# Reading a minibinder's interface with a DUF2147 protein

The target is a bacterial DUF2147 domain-containing protein. Its binding site combines a largely hydrophobic loop, strands rich in basic side chains and a pair of aspartates.

Target sequence: MTMCAVGVRAQRTSPAGFWQTLSDSTGKPSAIVEIFESGGRFHGRIVQLLEDEPGSVCTQCTGARKGEPLVGMVFLTGLSADGDEFTGGEILDPDDGRTYRARIKLTDGGDKLKVRGFLGLSIFGRTQTWLRSK

Starting minibinder: SEEEELRRLQAFMARLQEFLKENYPDFDEENAGGPPPDPAEAAGMSEVQFQLYVYRRVYARLARRYGSDERYREFVEEEARRQ

Structure prediction before any mutation:
């Protein structure tokens, strides 16, 4: 059963699952995140850090999130299906402690995920590409 | 105040974005804002200061990209009359 896990194509219409984020500076995997569905919306939590210590916390966060451990943090919240995208969510960037509006889109047959964080209007943002893990 | 300035700039930028979407077939909303600022550049800014910084940076980029086009200049001039 572990051999030749062919085609997760049926699962590629959903963002749910495990994803590798990429470091902006190195292009290498920086974390494993899980996107999961709850309450009819999609959320994302950090499962594993690949570049930082497992016990790292959000030192740049403020308020209730100050010092929150990164592993286990639900940093992506509230995405709803909207045509071929998922919109209406929020994403926290642990590096600056700031929260952005979020939208995501499956690409490359579901093997990649465009994740866009922006300030108010989508033009004030950046897009990252996450790679489906396993 | 900075908050008042942010509100005015947000309203202007929302109208500018819609104008660009409607009038420029090659407008790439995802990439028109350019690369993000380095986190170190924005360190210590309040939320309002950060939003102003980002908005002004994107506006300058759009002005460089579109500012020589008559349609863009007419739009900006008309928006200035609203203030």
């Amino acid at each position: 059963m572990t051999m030749c896990a062919v085609g997760v194509r049926a699962q590629r219409t959903s963002p749910a699952g495990f994803w590798q984020t990429l470091s902006d500076s190195t292009g290498k995997p920086s974390a494993i995140v899980e996107i999961f569905e709850s309450g009819g919306r999609f959320h994302g939590r950090i499962v594993q850090l690949l570049e930082d210590e497992p016990g790292s916390v959000c030192t740049q966060c403020t308020g209730a999130r100050k010092g929150e451990p990164l592993v286990g943090m639900v940093f992506l919240t509230g995405l709803s299906a909207d045509g071929d995208e998922f919109t209406g969510g929020e994403i926290l960037d642990p590096d600056d402690g700031r929260t952005y509006r979020a939208r995501i889109k499956l690409t490359d047959g579901g093997d990649k995920l465009k994740v866009r964080g922006f300030l108010g209007l989508s033009i004030f943002g950046r897009t990252q590409t996450w790679l489906r893990s396993k | 105040s900075e908050e008042e300035e942010l509100r005015r700039l947000q309203a202007f930028m929302a109208r500018l974005q819609e104008f660009l979407k409607e009038n420029y077939p090659d407008f790439d909303e995802e990439n028109a804002g350019g690369p993000p600022p380095d986190p170190a550049e924005a360190a210590g800014m309040s939320e309002v200061q950060f939003q102003l910084y980002v908005y002004r940076r994107v506006y300058a980029r759009l002005a460089r990209r579109y500012g020589s086009d008559e349609r863009y200049r007419e739009f900006v001039e008309e928006e200035a009359r609203r203030q």

Every structure described here, and every gain, loss or tie in binding, is a computational estimate rather than a measurement.

The binder has 83 residues, so residues numbered higher always belong to the target, whose hydrophobic loop spans L119 to F124. Each mutant is made from, and compared with, the parent sequence, meaning the best design so far.

## 1. A14P and E30F

Is binding lost with A14P and E30F? Yes, predicted binding declines steeply, and neither mutation is kept.

In the parent sequence, A14 of helix 1 rests against target L121, while E30, in a loop, makes a backbone hydrogen bond to target R116. The mutant cannot be placed reliably on the target. Proline may disrupt the helix, but its effect cannot be separated from that of E30F.

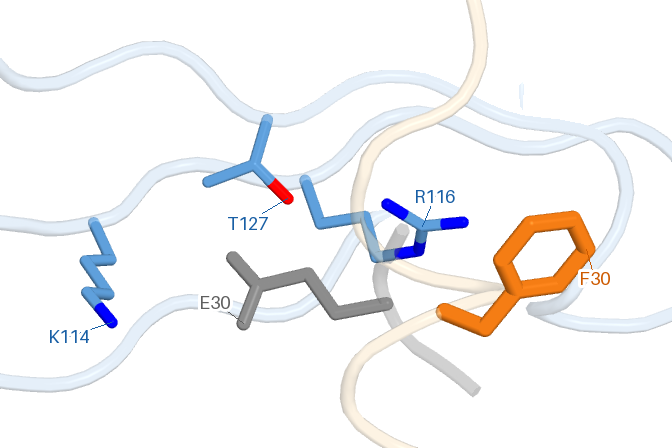
E30F, overlaid on the parent's pose near target K114, R116 and T127, with the old side chain gray, the new one orange and target residues blue. The close-ups each come from a single predicted structure, whose polar contacts are dashed; the text goes by what most predictions agree on, which may be fewer bonds.

## 2. Q17F and E47K

Are Q17F and E47K likely to make the binder stickier? No, it is predicted to be far less sticky, and both are dropped.

Q17 in helix 1 lies against target I123, and E47 in helix 2 forms a salt bridge with target R98. No dependable bound structure emerges for the mutant. A lysine facing that arginine could turn attraction into repulsion, though the bulky F17 may also contribute.

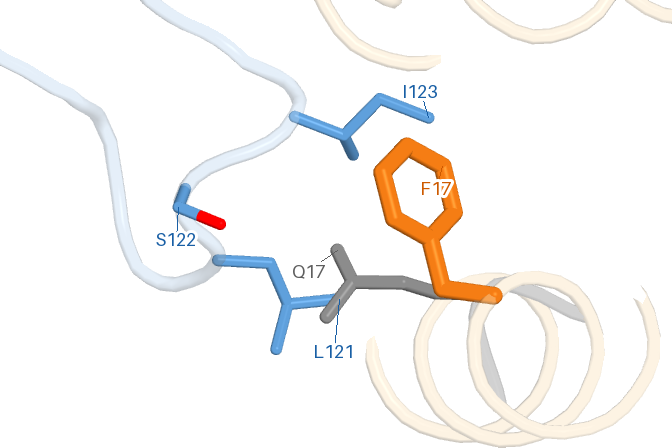
Q17F, overlaid on the parent's pose beside target L121, S122 and I123.

## 3. Q17K

Does the Q17K mutant outperform the parent sequence at binding? No, it underperforms in the prediction and is set aside.

Glutamine touches target I123, whereas with lysine the binder's placement becomes uncertain. A positive charge may suit this hydrophobic loop less well than a neutral amide does.

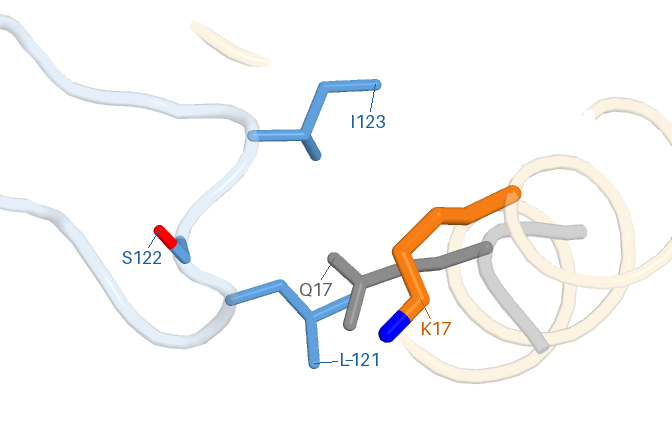
Q17K with target L121, S122 and I123.

## 4. Q17R

Is binding lost with Q17R? Yes, computed binding declines, so glutamine stays.

Arginine leans on target L121 instead of I123, and binder A14 loses its own contact with L121. Binder E29 trades its hydrogen bond to target S122 for packing on I123. A new salt bridge from binder E30 to target R103 apparently does not make up for this rearrangement.

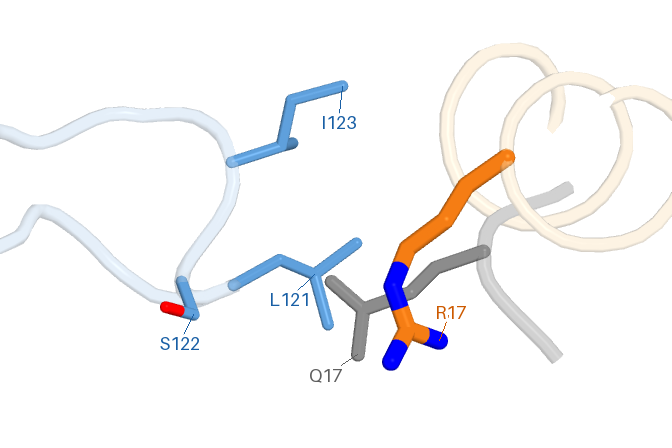
Q17R beside target L121, S122 and I123.

## 5. P36M

Is P36M likely to make the binder stickier? Yes, it is predicted to be stickier, and M36 joins the parent sequence.

Proline at this loop position touches target R126. Methionine reaches target Y100 and G125, while binder P39 gains a contact with target D95. The longer, flexible, nonpolar side chain probably fits the strand surface better.

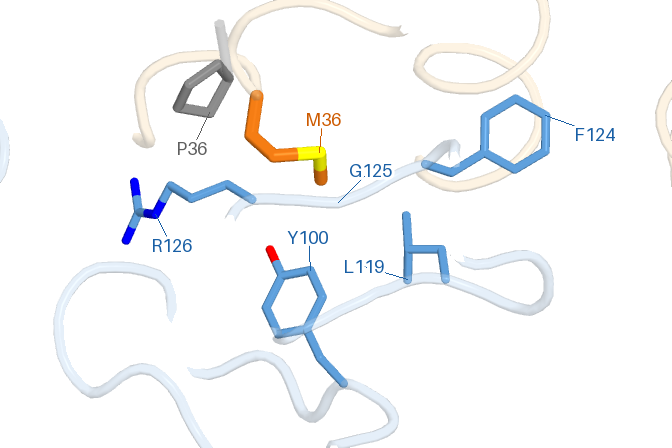
P36M among target Y100, L119, F124, G125 and R126.

## 6. A14V

Does the A14V mutant outperform the parent sequence? No, their modelled binding is alike, and alanine is retained.

Both side chains meet target L121 from helix 1. There seems to be room for a slightly larger nonpolar group, but no reward for it.

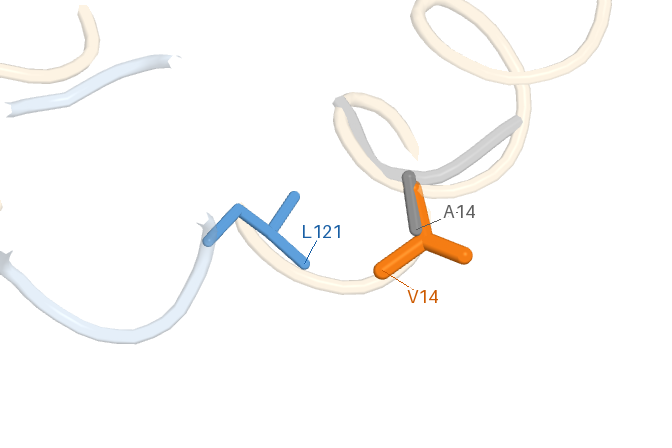
A14V next to target L121.

## 7. Q10F and Q51R

Is binding lost with Q10F and Q51R? No, a gain is predicted, and both mutations are carried forward.

In helix 1, Q10 only grazes target L121, whereas F10 settles against G120 and L121. In helix 2, R51 keeps glutamine's contact with target L119. Elsewhere, binder E30 gains a salt bridge with target R103, and binder A32 leaves I123. Covering the hydrophobic loop with an aromatic ring is a plausible benefit, but neither mutation is tested alone.

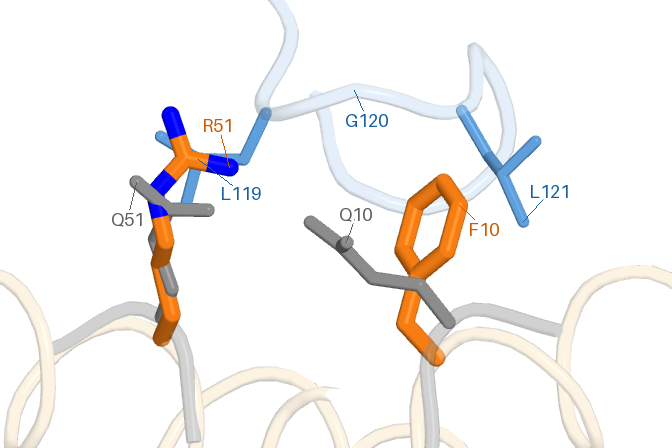
Q51R and Q10F with target L119, G120 and L121.

## 8. F50W and Y55I

Are F50W and Y55I likely to make the binder stickier? No, it is expected to be much less sticky, and the pair is discarded.

Both sit in helix 2. F50 touches target R98, Y100 and L119; tryptophan loses the Y100 contact, as does binder M36. I55 still meets target F124, now joined by binder F10, but lacks tyrosine's hydrogen bond to the L119 backbone. The larger ring may spoil packing around Y100, although either mutation could be responsible.

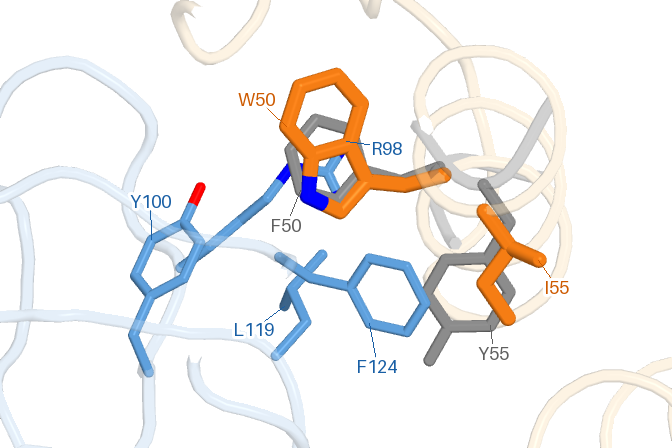
F50W and Y55I with target R98, Y100, L119 and F124.

## 9. E29D and F50R

Does the mutant with E29D and F50R outperform the parent sequence? No, its predicted binding falls far short, and the parent stands.

In the parent, loop residue E29 hydrogen-bonds to target S122, and F50 nestles against target R98, Y100 and L119. The mutant has no trustworthy bound arrangement. Arginine would put positive charge beside R98, and the shorter aspartate might struggle to reach S122.

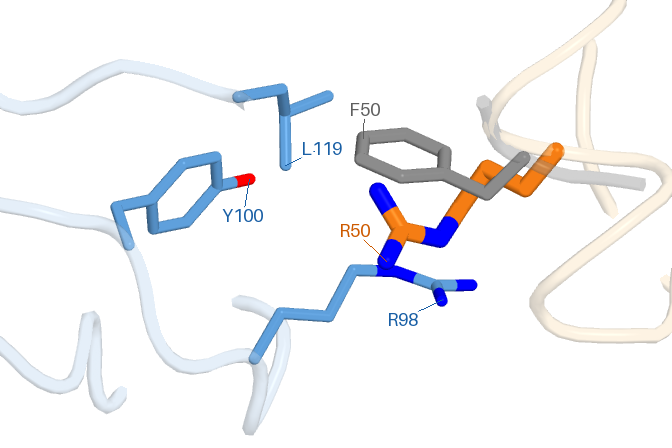
F50R, overlaid on the parent's pose near target R98, Y100 and L119.

## 10. Y55A and F75H

Is binding lost with Y55A and F75H? No, computed binding improves, and both enter the parent sequence.

A55 gives up the hydrogen bond to the target's L119 backbone but still touches F124. Binder F10 moves from G120 and L121 onto F124, Q17 gains a hydrogen bond to target S122, and E30 loses its bridge to target R103. Removing tyrosine's bulk may let the target loop settle differently. Position 75, in helix 3, makes no lasting target contact before or after, though an indirect contribution remains possible.

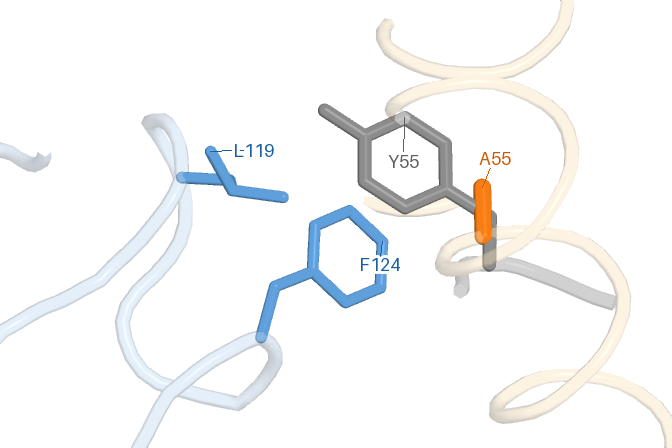
Y55A beside target L119 and F124.

## 11. R51K

Is R51K likely to make the binder stickier? No, predicted binding is essentially unchanged, and arginine stays.

Arginine lies against target L119, which lysine only brushes, and the salt bridge between binder E47 and target R98 disappears. The contacts do not explain why these losses cost so little.

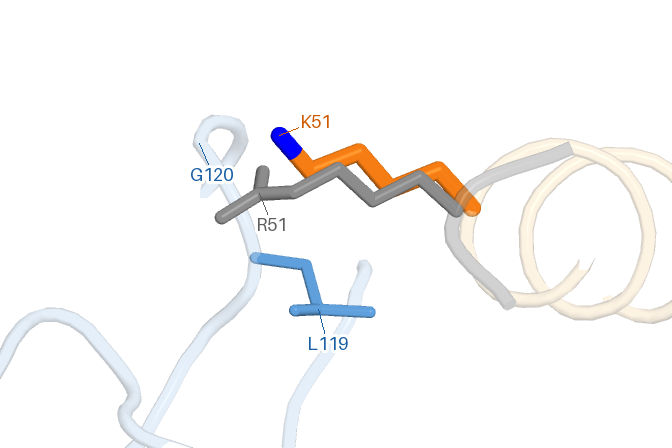
R51K near target L119 and G120.

## 12. E47N and F50S

Does the mutant with E47N and F50S outperform the parent sequence? No, it is predicted to underperform by a wide margin and is not kept.

Both new side chains hydrogen-bond to target R98, replacing E47's salt bridge and F50's packing against R98, Y100 and L119. Binder Q17 also loses its hydrogen bond to target S122, while M36 and P39 part from target Y100 and D96, respectively. Small polar groups seem a poor substitute for the ring and charge together.

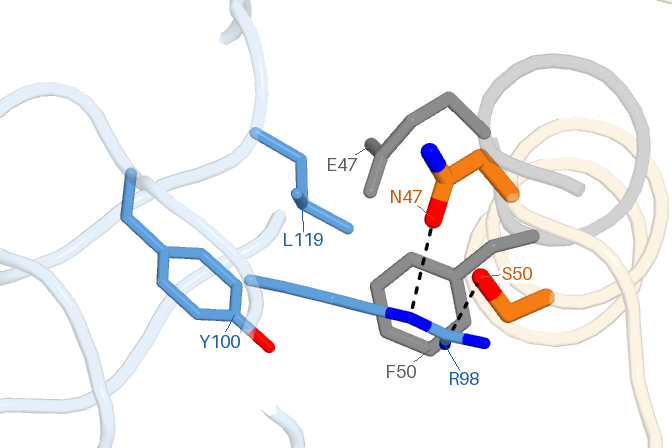
F50S and E47N with target R98, Y100 and L119.

## 13. E30S

Is binding lost with E30S? No, it is preserved in the prediction, and the parent remains as it is.

Serine gives up the salt bridge with target K114 but keeps both the packing and the backbone hydrogen bond to R116. Binder E29 adds another backbone bond to R116. The main chain may matter more here than the charge.

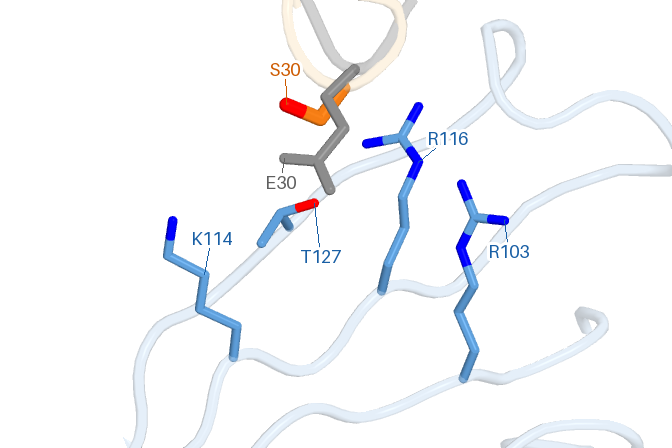
E30S among target R103, K114, R116 and T127.

## 14. F50R and L62Y

Are F50R and L62Y likely to make the binder stickier? No, it is computed to be far less sticky, and neither is adopted.

In the parent, L62 of helix 2 scarcely reaches target I123, while F50 covers R98, Y100 and L119. The mutant's position on the target is unresolved. Both mutants containing F50R fare this way, which casts suspicion on arginine without isolating it.

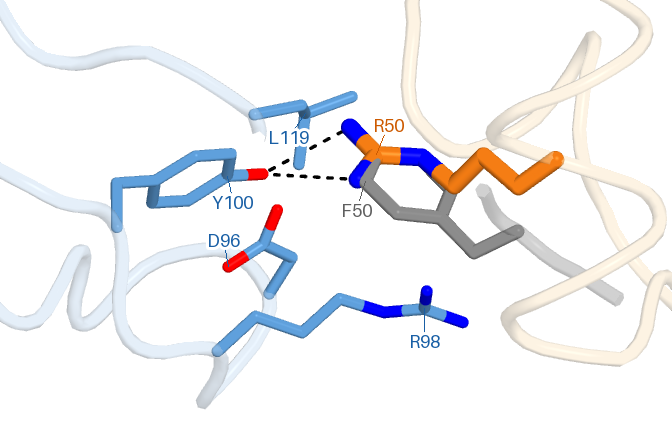
F50R with target D96, R98, Y100 and L119.

## 15. E29N and V58M

Does the mutant with E29N and V58M outperform the parent sequence? No, its modelled binding is much weaker, and both mutations are dropped.

N29 keeps the hydrogen bond to target S122 but shifts its packing to I123. M58, in helix 2, touches target I123 and F124 just as valine does, and binder F10 regains L121. These modest changes do not explain so large a decline.

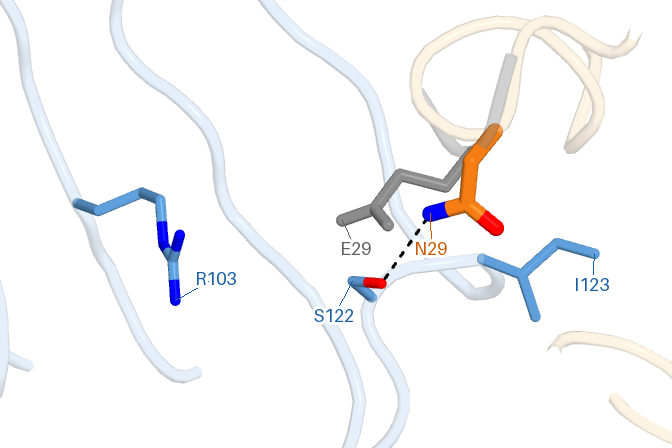
E29N near target R103, S122 and I123.

## 16. Q17R and M36F

Is binding lost with Q17R and M36F? No, predicted binding holds about level, and the parent is retained.

R17 makes no steady target contact, giving up glutamine's packing on I123 and its hydrogen bonds to S122 and the I123 backbone. Binder E29 moves its hydrogen bond from S122 to that backbone and also packs against I123. F36 keeps methionine's contacts with target Y100, L119, G125 and R126. Since Q17R alone hurts an earlier parent, F36 or the altered surroundings may compensate.

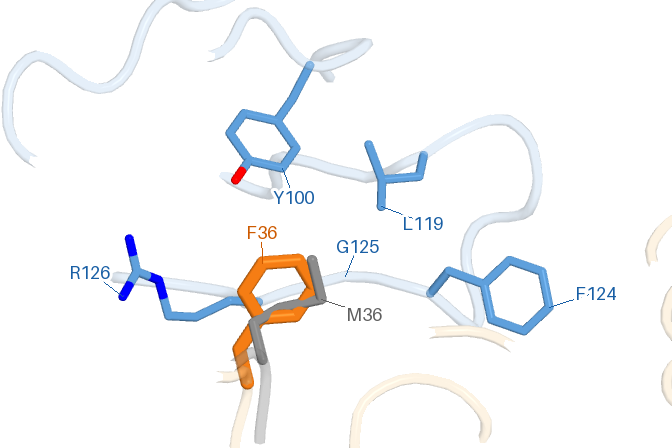
M36F among target Y100, L119, F124, G125 and R126.

## What this target wants from a binder

The best design is mutant 10, which carries Q10F, P36M, Q51R, Y55A and F75H. It is predicted to bind far better than the starting design, and its interface is modelled with confidence.

Final sequence: SEEEELRRLFAFMARLQEFLKENYPDFDEENAGGPMPDPAEAAGMSEVQFRLYVARRVYARLARRYGSDERYREHVEEEARRQ

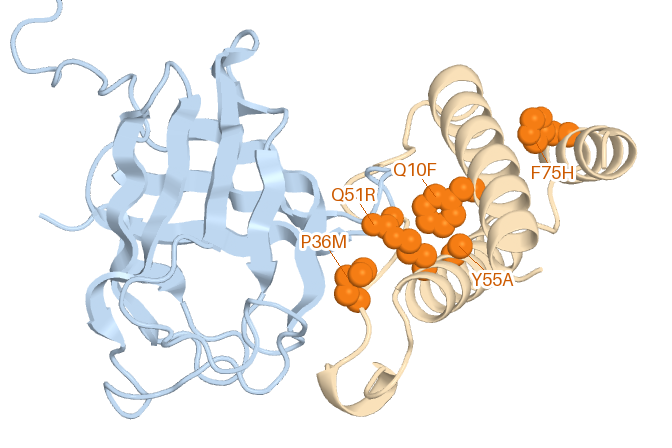
The final complex, with the target pale blue, the binder pale orange and side chains that differ from the start as orange spheres.

The predictions favor nonpolar cover for the target's hydrophobic loop. Binder F10, M13, V54, A55 and V58 surround target F124, while alanine or valine at position 14 meets L121 and R51 lies along L119. Binder Q17 and E29 supply hydrogen bonds to target S122.

On the strands, they favor phenylalanine at binder position 50, against target R98, Y100 and L119, and a sizeable nonpolar residue such as methionine at 36, reaching Y100 and G125. Binder E47 pairs with R98, though that bridge can lapse at little predicted cost. Position 30 holds target R116 through a backbone bond, with either glutamate or serine.

The predictions argue against replacing F50, although every such mutant carries a second mutation, and generally against a positive charge at 17. Proline in helix 1, lysine at 47, and E29N with V58M also call for caution, on evidence from paired mutations only.